The target was a gamma-butyrobetaine hydroxylase-like N-terminal domain-containing protein from Hyphomicrobiales.

Target sequence: MGLQPQSTVDGPLFDANDAPEEIVVARGGRDFRMSWTDGSKAETGAEQLRLRCRCAWCTRARADGEFPNAFEDVAIVAIEPFGAHAAHIRFSDGHDRGIFPWTYLRGIATGAAEAAVRPRG

Starting nanobody, numbered sequentially along the chain: QVQLVESGGGVVQTGDSLMLSCTVSGHTSSGFRAGWFRQTPRKQREFVAAINKDGDFRIYGNSVKGRFTVSRDNAKNMVYLRMNSLKPEDTAVYFCAVTQSKFALTVGDDFVDYWGQGTQVTVSS

In silico complex, binder last:
């Protein structure tokens, strides 16, 4: 019998800003999964992360209409905590500026975060 | 400069446990990040586990999740891989891997700075 979230203000709580307790990679770093102490899980692909990088260089490329709409065969090659609430992620295409808050990574995995902006038009 | 010596490999049966050790010498005083990779007879080198320099952040490959644990003892400059519930598909040469550069904790073999010579683990049914 699983717990209902009826104790929304009382029980032990997962802080969405906390690093996951476990990270698992698969398919040479193309898949990425996170697990937290409350049993919640999030899974996404390295390409989905790469498409959603918000570093200054990626932000500028989107503003200029030059951000790619795909990153074929991209994989995560390194992950490390950055501060209390984020991960520094490096990708196989050489992009090493990716700082991803844990809440953002979870949003990407659930589909809440928008895909990379493509130029209209 | 950095030297890695693995130990603890051998022949075991399905369901057994085994612990691999890796002694790291010659590293800088700023420490090192470490991990384990394995190579099967099918020639693919596969990421197994990685641990940051403080030992409080770990990453696992999907094929070993829940069965293997990476750990370290910084006073002894040792990195460990505890392997539980071993299966025939875990048969491989296991390599200790170290990264000292500014790279983050690596899960890709192209980004490893130093490799050990490997230790064979064979799991029979």
């Amino acid at each position: 019998m699983g717990l209902q979230p009826q104790s929304t203000v009382d029980g032990p709580l997962f802080d969405a800003n906390d690093a996951p307790e476990e990270i698992v990679v698969a398919r040479g770093g193309r898949d990425f999964r996170m697990s937290w102490t409350d049993g919640s899980k999030a899974e996404t692909g390295a390409e989905q992360l790469r498409l959603r990088c918000r570093c200054a260089w990626c932000t500028r490329a989107r503003a200029d209409g030059e951000f790619p709409n795909a990153f074929e065969d991209v994989a995560i090659v390194a992950i490390e905590p950055f501060g209390a609430h984020a991960a520094h992620i490096r990708f196989s295409d050489g992009h090493d500026r990716g700082i991803f808050p844990w809440t953002y990574l979870r949003g990407i995995a659930t589909g809440a975060a928008e895909a990379a902006v493509r130029p209209r038009g | 400069q950095v030297q890695l010596v693995e130990s603890g490999g051998g022949v075991v049966q399905t369901g057994d446990s085994l612990m691999l050790s890796c002694t790291v010498s010659g590293h800088t005083s700023s420490g090192f990040r470490a991990g384990w990779f394995r190579q099967t007879p099918r020639k693919q080198r596969e990421f197994v586990a990685a641990i940051n320099k403080d030992g409080d952040f770990r990453i696992y490959g999907n094929s070993v999740k829940g069965r293997f644990t990476v750990s370290r003892d910084n006073a002894k400059n040792m990195v460990y891989l505890r392997m539980n519930s071993l299966k025939p598909e875990d048969t491989a040469v296991y390599f200790c891997a170290v990264t000292q550069s500014k790279f983050a904790l690596t899960v890709g073999d192209d980004f490893v700075d130093y490799w050990g010579q490997g230790t064979q683990v064979t799991v029979s049914s």

All structures and binding effects were predicted computationally rather than measured.

## Design 1: T106L

The starting nanobody served as the template. T106L replaced a CDR3 threonine that hydrogen-bonded to the backbone of target V77. The prediction was a large reduction in binding. No reliable complex was modelled, possibly because leucine is bulkier and has no hydroxyl to offer the target backbone.

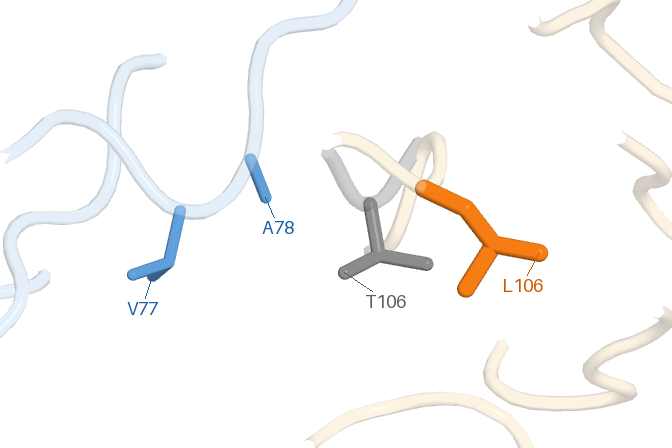
T106L beside target V77 and A78, with the old side chain gray, the new one orange and target residues blue. Throughout, dashed lines are the polar contacts of just the one model drawn; the text follows the consensus of the predictions, so the two can differ.

## Design 2: F103L and T106D

F103L shortened a CDR3 side chain that rested against target R90, while T106D put a charge in place of the hydroxyl bonded to target V77. The pair was classified as strongly affinity-reducing in the model. The binding mode became uncertain. Aspartate cannot normally donate a hydrogen bond as threonine does, although either substitution could have been responsible.

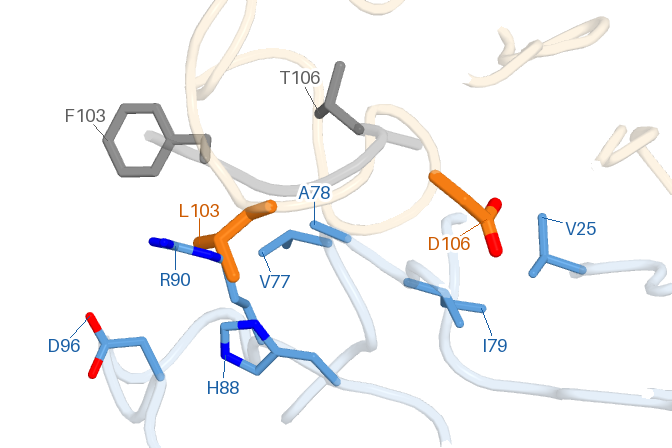
F103L and T106D, superposed on the template's pose, near target V77, H88 and R90.

## Design 3: R58V and I59N

In CDR2, R58 only grazed target I23, whereas I59 packed against target I23, V25 and I79. With R58V and I59N, the predicted complex weakened greatly. It had no dependable geometry. A polar amide probably suited this hydrophobic patch poorly, but its effect was not separated from that of R58V.

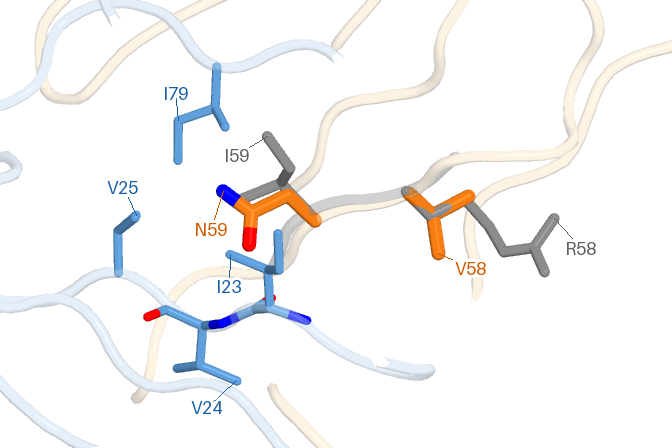
R58V and I59N, superposed on the template's pose, near target I23, V25 and I79.

## Design 4: L105Y

L105Y altered a CDR3 residue whose backbone hydrogen-bonded to target I79 and E80. Relative to the template, predicted affinity was sharply lowered. The nanobody could not be placed with confidence. Tyrosine can make the same backbone bonds, so its larger ring may have disturbed the loop conformation they required.

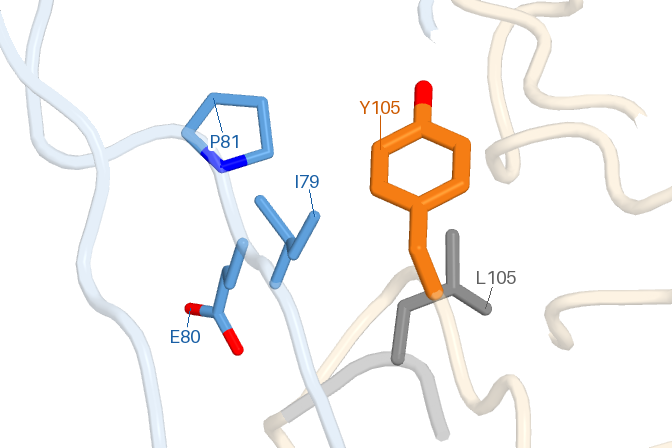
L105Y beside target I79, E80 and P81.

## Design 5: G55N and A104Q

G55N changed a CDR2 residue with no stable target contact, and A104Q lengthened a CDR3 residue that just reached target A78 and E80. The computed consequence was strengthened binding, and this design became the template.

N55 still made no lasting contact. Q104, however, packed against target A78, E80 and H88, hydrogen-bonded to H88 and R90 of the target, and bonded to E80 through its backbone. A long, neutral amide plausibly suited this polar surface, though the substitutions were not tested separately. Binder K102 also now lay near the like-charged target R90.

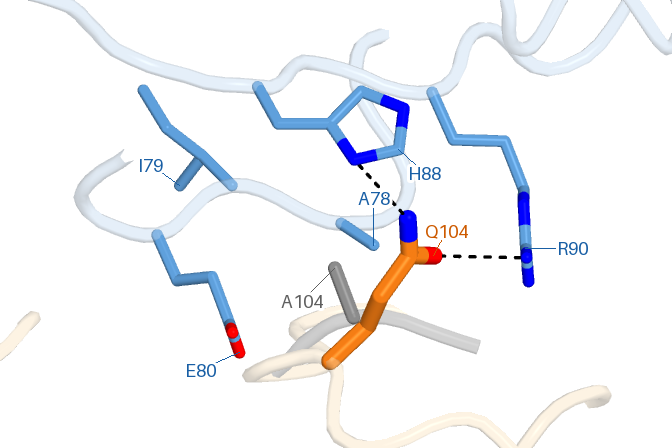
A104Q among target A78, E80, H88 and R90.

## Design 6: R58L and F111W

R58L replaced an arginine that brushed target E22 and I23, and F111W enlarged a CDR3 ring packed against target V77 and R90. Binding was predicted to fall steeply. No convincing arrangement of the chains emerged. The indole may have been too large, but position 58 had also changed in the unfavorable design 3, so the cause remained ambiguous.

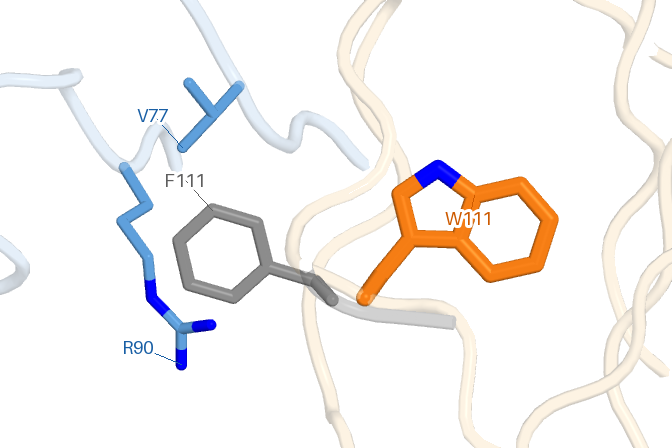
F111W, superposed on the template's pose, near target V77 and R90.

## Design 7: T106N

T106N introduced an amide where, in the current template, threonine made only light contact with target V77 and A78. The model classified it as affinity-reducing. N106 skimmed the same residues and target R90, while binder N62 lost its hydrogen bond to target R33. Polarity alone was apparently insufficient at position 106, and threonine's compact, branched shape may also have mattered.

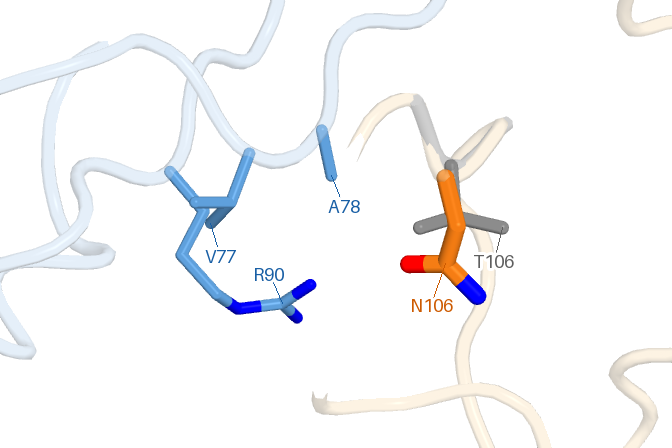
T106N beside target V77, A78 and R90.

## Design 8: Q104K and L105K

Q104K and L105K placed adjacent positive charges in CDR3. Q104 had packed on target A78, E80 and H88, with hydrogen bonds to E80, H88 and R90, and the L105 backbone had bonded to target I79 and E80. Owing to the pair, the modelled complex weakened severely. Its structure was unresolved. Repulsion from target R90 and loss of the glutamine's bonds were both plausible causes.

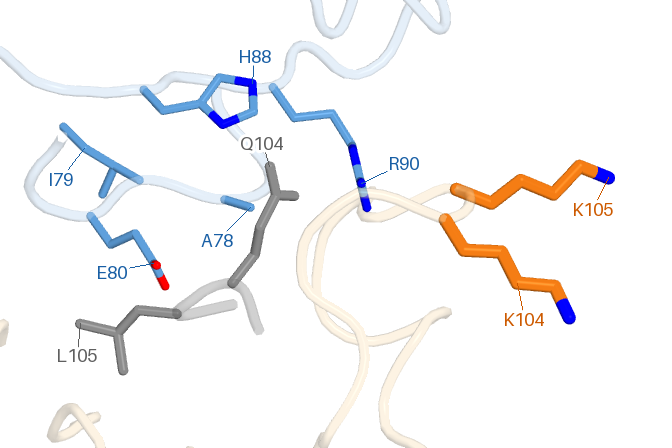
Q104K and L105K, superposed on the template's pose, near target I79, E80, H88 and R90.

## Design 9: K102I

K102I removed the CDR3 positive charge lying close to target R90. Compared with the template, predicted affinity was raised, and the substitution was carried forward. I102 packed against that arginine, and binder Q104 gained packing on target I79. Isoleucine probably relieved repulsion while offering a nonpolar surface to the arginine's aliphatic stem.

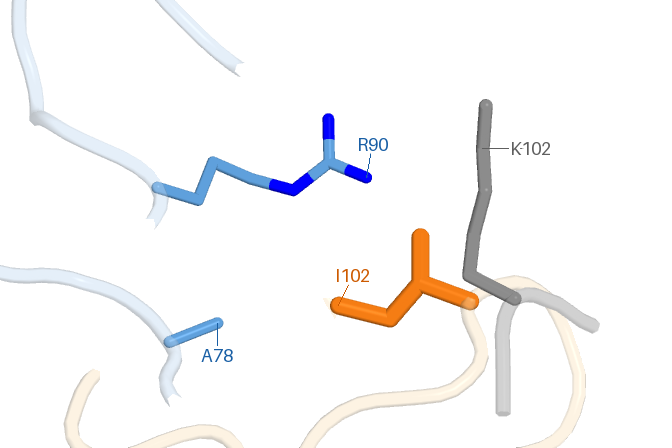
K102I beside target A78 and R90.

## Design 10: I102T and F103Y

I102T shrank the side chain packed on target R90, and F103Y added a hydroxyl to a ring that by now scarcely met target E80. The expected consequence was much weaker binding.

Y103 packed on and hydrogen-bonded to target H88, but T102 hardly reached target R90. Binder Q104 lost a hydrogen bond to target H88 and its packing on I79, and binder T106 lost the bond to the target V77 backbone that it made in the template. The new contacts seemingly did not offset these losses.

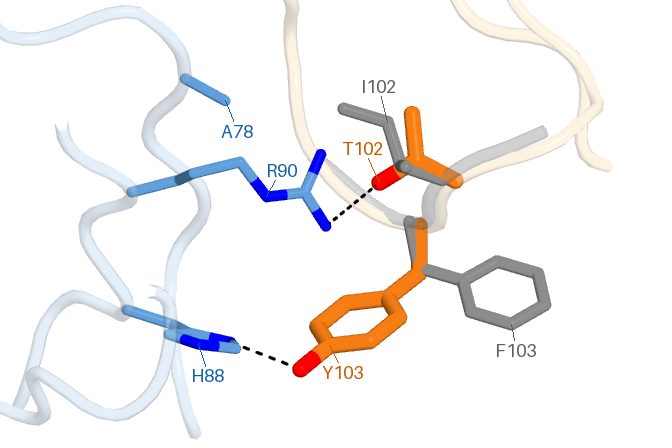
I102T and F103Y near target A78, H88 and R90.

## Design 11: D56G

D56G removed a CDR2 side chain that had no persistent contact with the target. The prediction was a pronounced loss of binding. G56 came marginally within reach of target E21, while binder N62 lost its bond to target R33 and binder Q104 its packing on target A78 and I79. Local contacts did not explain the result, though glycine may have loosened the loop.

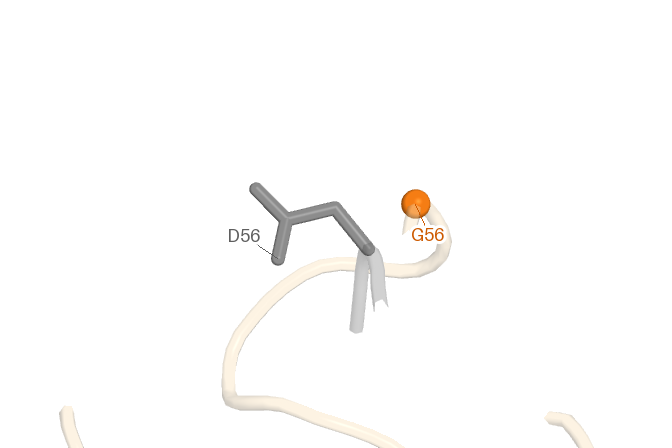
D56G, with no target residue close enough to be drawn.

## Design 12: I59L and Q104E

I59L shifted the branching of the side chain packed on target I23, V25 and I79. Q104E charged the residue that packed on target A78, I79, E80 and H88 and hydrogen-bonded to H88 and R90. Computationally, this variant was strongly affinity-reducing. No trustworthy pose was obtained. Glutamate lacks the amide's donor group and could have been repelled by target E80, but leucine might also have fitted poorly.

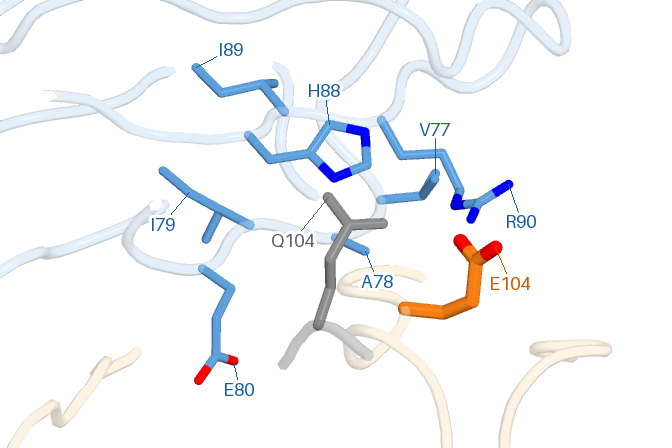
Q104E, superposed on the template's pose, near target E80, H88 and R90.

## Design 13: I102T

I102T was next tested alone, again replacing the isoleucine that lay against target R90. With this substitution, the predicted complex weakened markedly. T102 barely met the arginine, binder Q104 lost a bond to target H88, and binder T106 lost its bond to target V77. I102T was thus sufficient for a loss like that of design 10, suggesting that position 102 needed nonpolar bulk as well as neutrality.

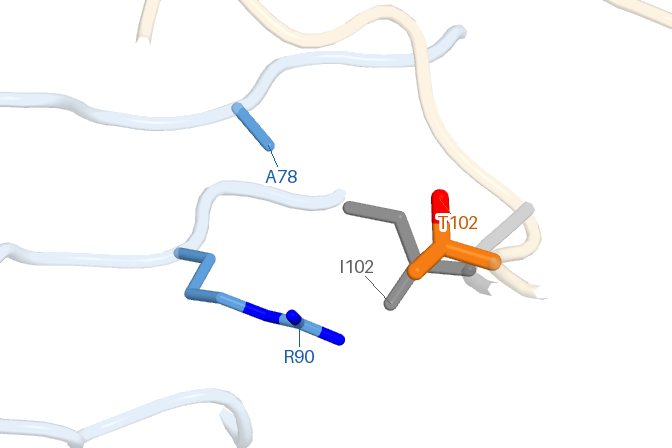
I102T beside target A78 and R90.

## Design 14: T106L

T106L was revisited in the current template, where threonine hydrogen-bonded to the backbone of target V77. Predicted affinity was far below that of the template. As in design 1, the model found no credible placement, indicating that the intervening substitutions had not made leucine acceptable here.

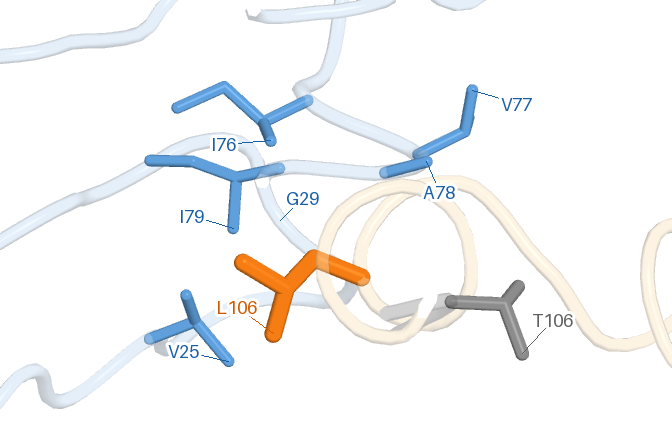
T106L, superposed on the template's pose, near target I76, V77 and A78.

## Design 15: F103P and G108S

F103P and G108S changed CDR3 residues that lightly touched target E80 and V77, respectively. The modelled result was stronger binding, and both were retained in the new template.

P103 made only glancing contact with target E80 and R90, whereas S108 packed on target V77. Binder Y60 gained packing on target E22, and binder V107 lost its packing on target I76. Proline may have stiffened the loop and serine filled a small gap, but their contributions could not be distinguished.

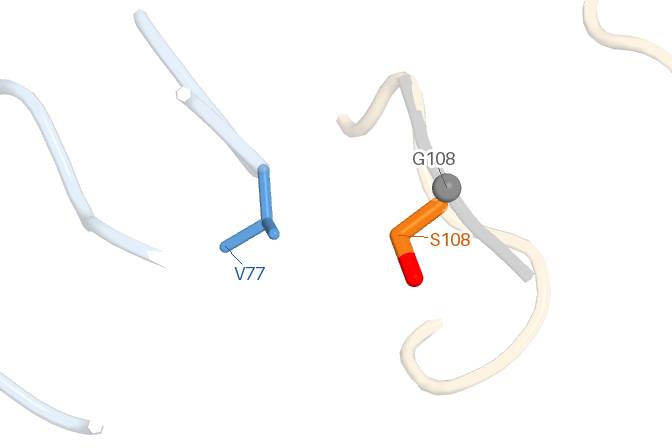
G108S beside target V77.

## Design 16: N52S

N52S shortened a CDR2 residue at the fringe of target E80. Predicted binding was essentially preserved, and the template was kept. S52 remained equally peripheral. Binder F57 exchanged packing on target I79 for E80, and binder K65 lost its packing on target R33. Either small polar residue appeared adequate at position 52.

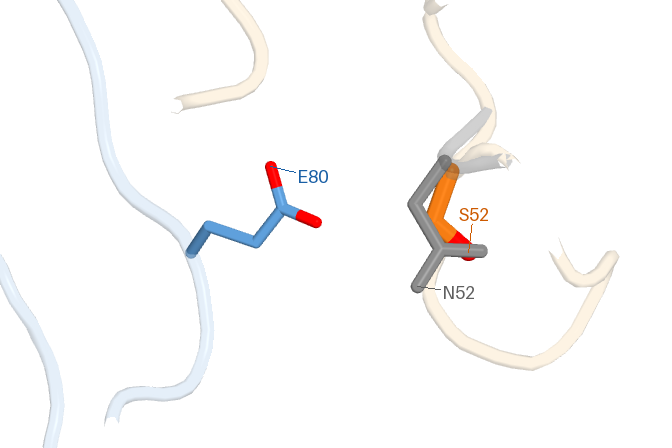
N52S beside target E80.

## The final design and the target's preferences

Design 15 was the best overall, combining G55N, K102I, F103P, A104Q and G108S. Its interface was modelled with confidence, and its predicted binding far exceeded that of the starting nanobody.

Final sequence: QVQLVESGGGVVQTGDSLMLSCTVSGHTSSGFRAGWFRQTPRKQREFVAAINKDNDFRIYGNSVKGRFTVSRDNAKNMVYLRMNSLKPEDTAVYFCAVTQSIPQLTVSDDFVDYWGQGTQVTVSS

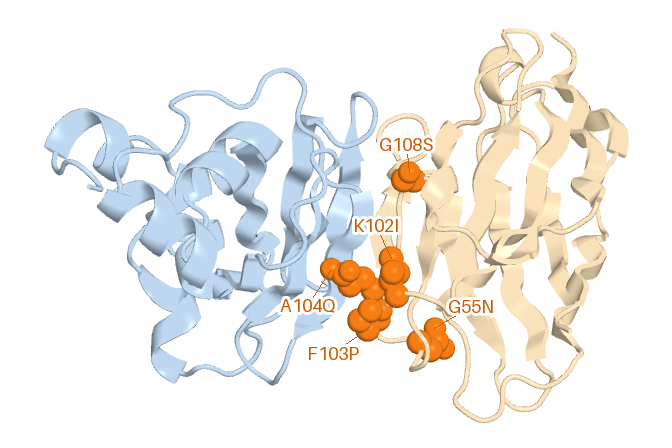
The final complex, with the target pale blue, the binder pale orange and side chains differing from the start shown as orange spheres.

The predictions favored a binder that paired its backbone with two target strands: R58, Y60 and N62 with target I23 and V25, and L105 and V107 with target I79 and V77. Hydrophobic side chains accompanied this pairing. Binder F47, F57, I59 and V107 together covered target I23, V25, V77, I79, P81 and W102, while binder R33 formed a salt bridge with target E80.

Around target H88 and R90, the predictions favored neutral binder residues, with nonpolar isoleucine at 102 and a glutamine amide at 104. Beside target V77, they favored threonine at 106 and accommodated serine at 108, alongside proline at 103.

They disfavored lysine or threonine at binder position 102, tyrosine at 105, leucine or asparagine at 106, and glycine at 56. Charges at 104 to 106, tryptophan at 111 and replacements at 58 or 59 also warranted caution, although these were examined only in pairs.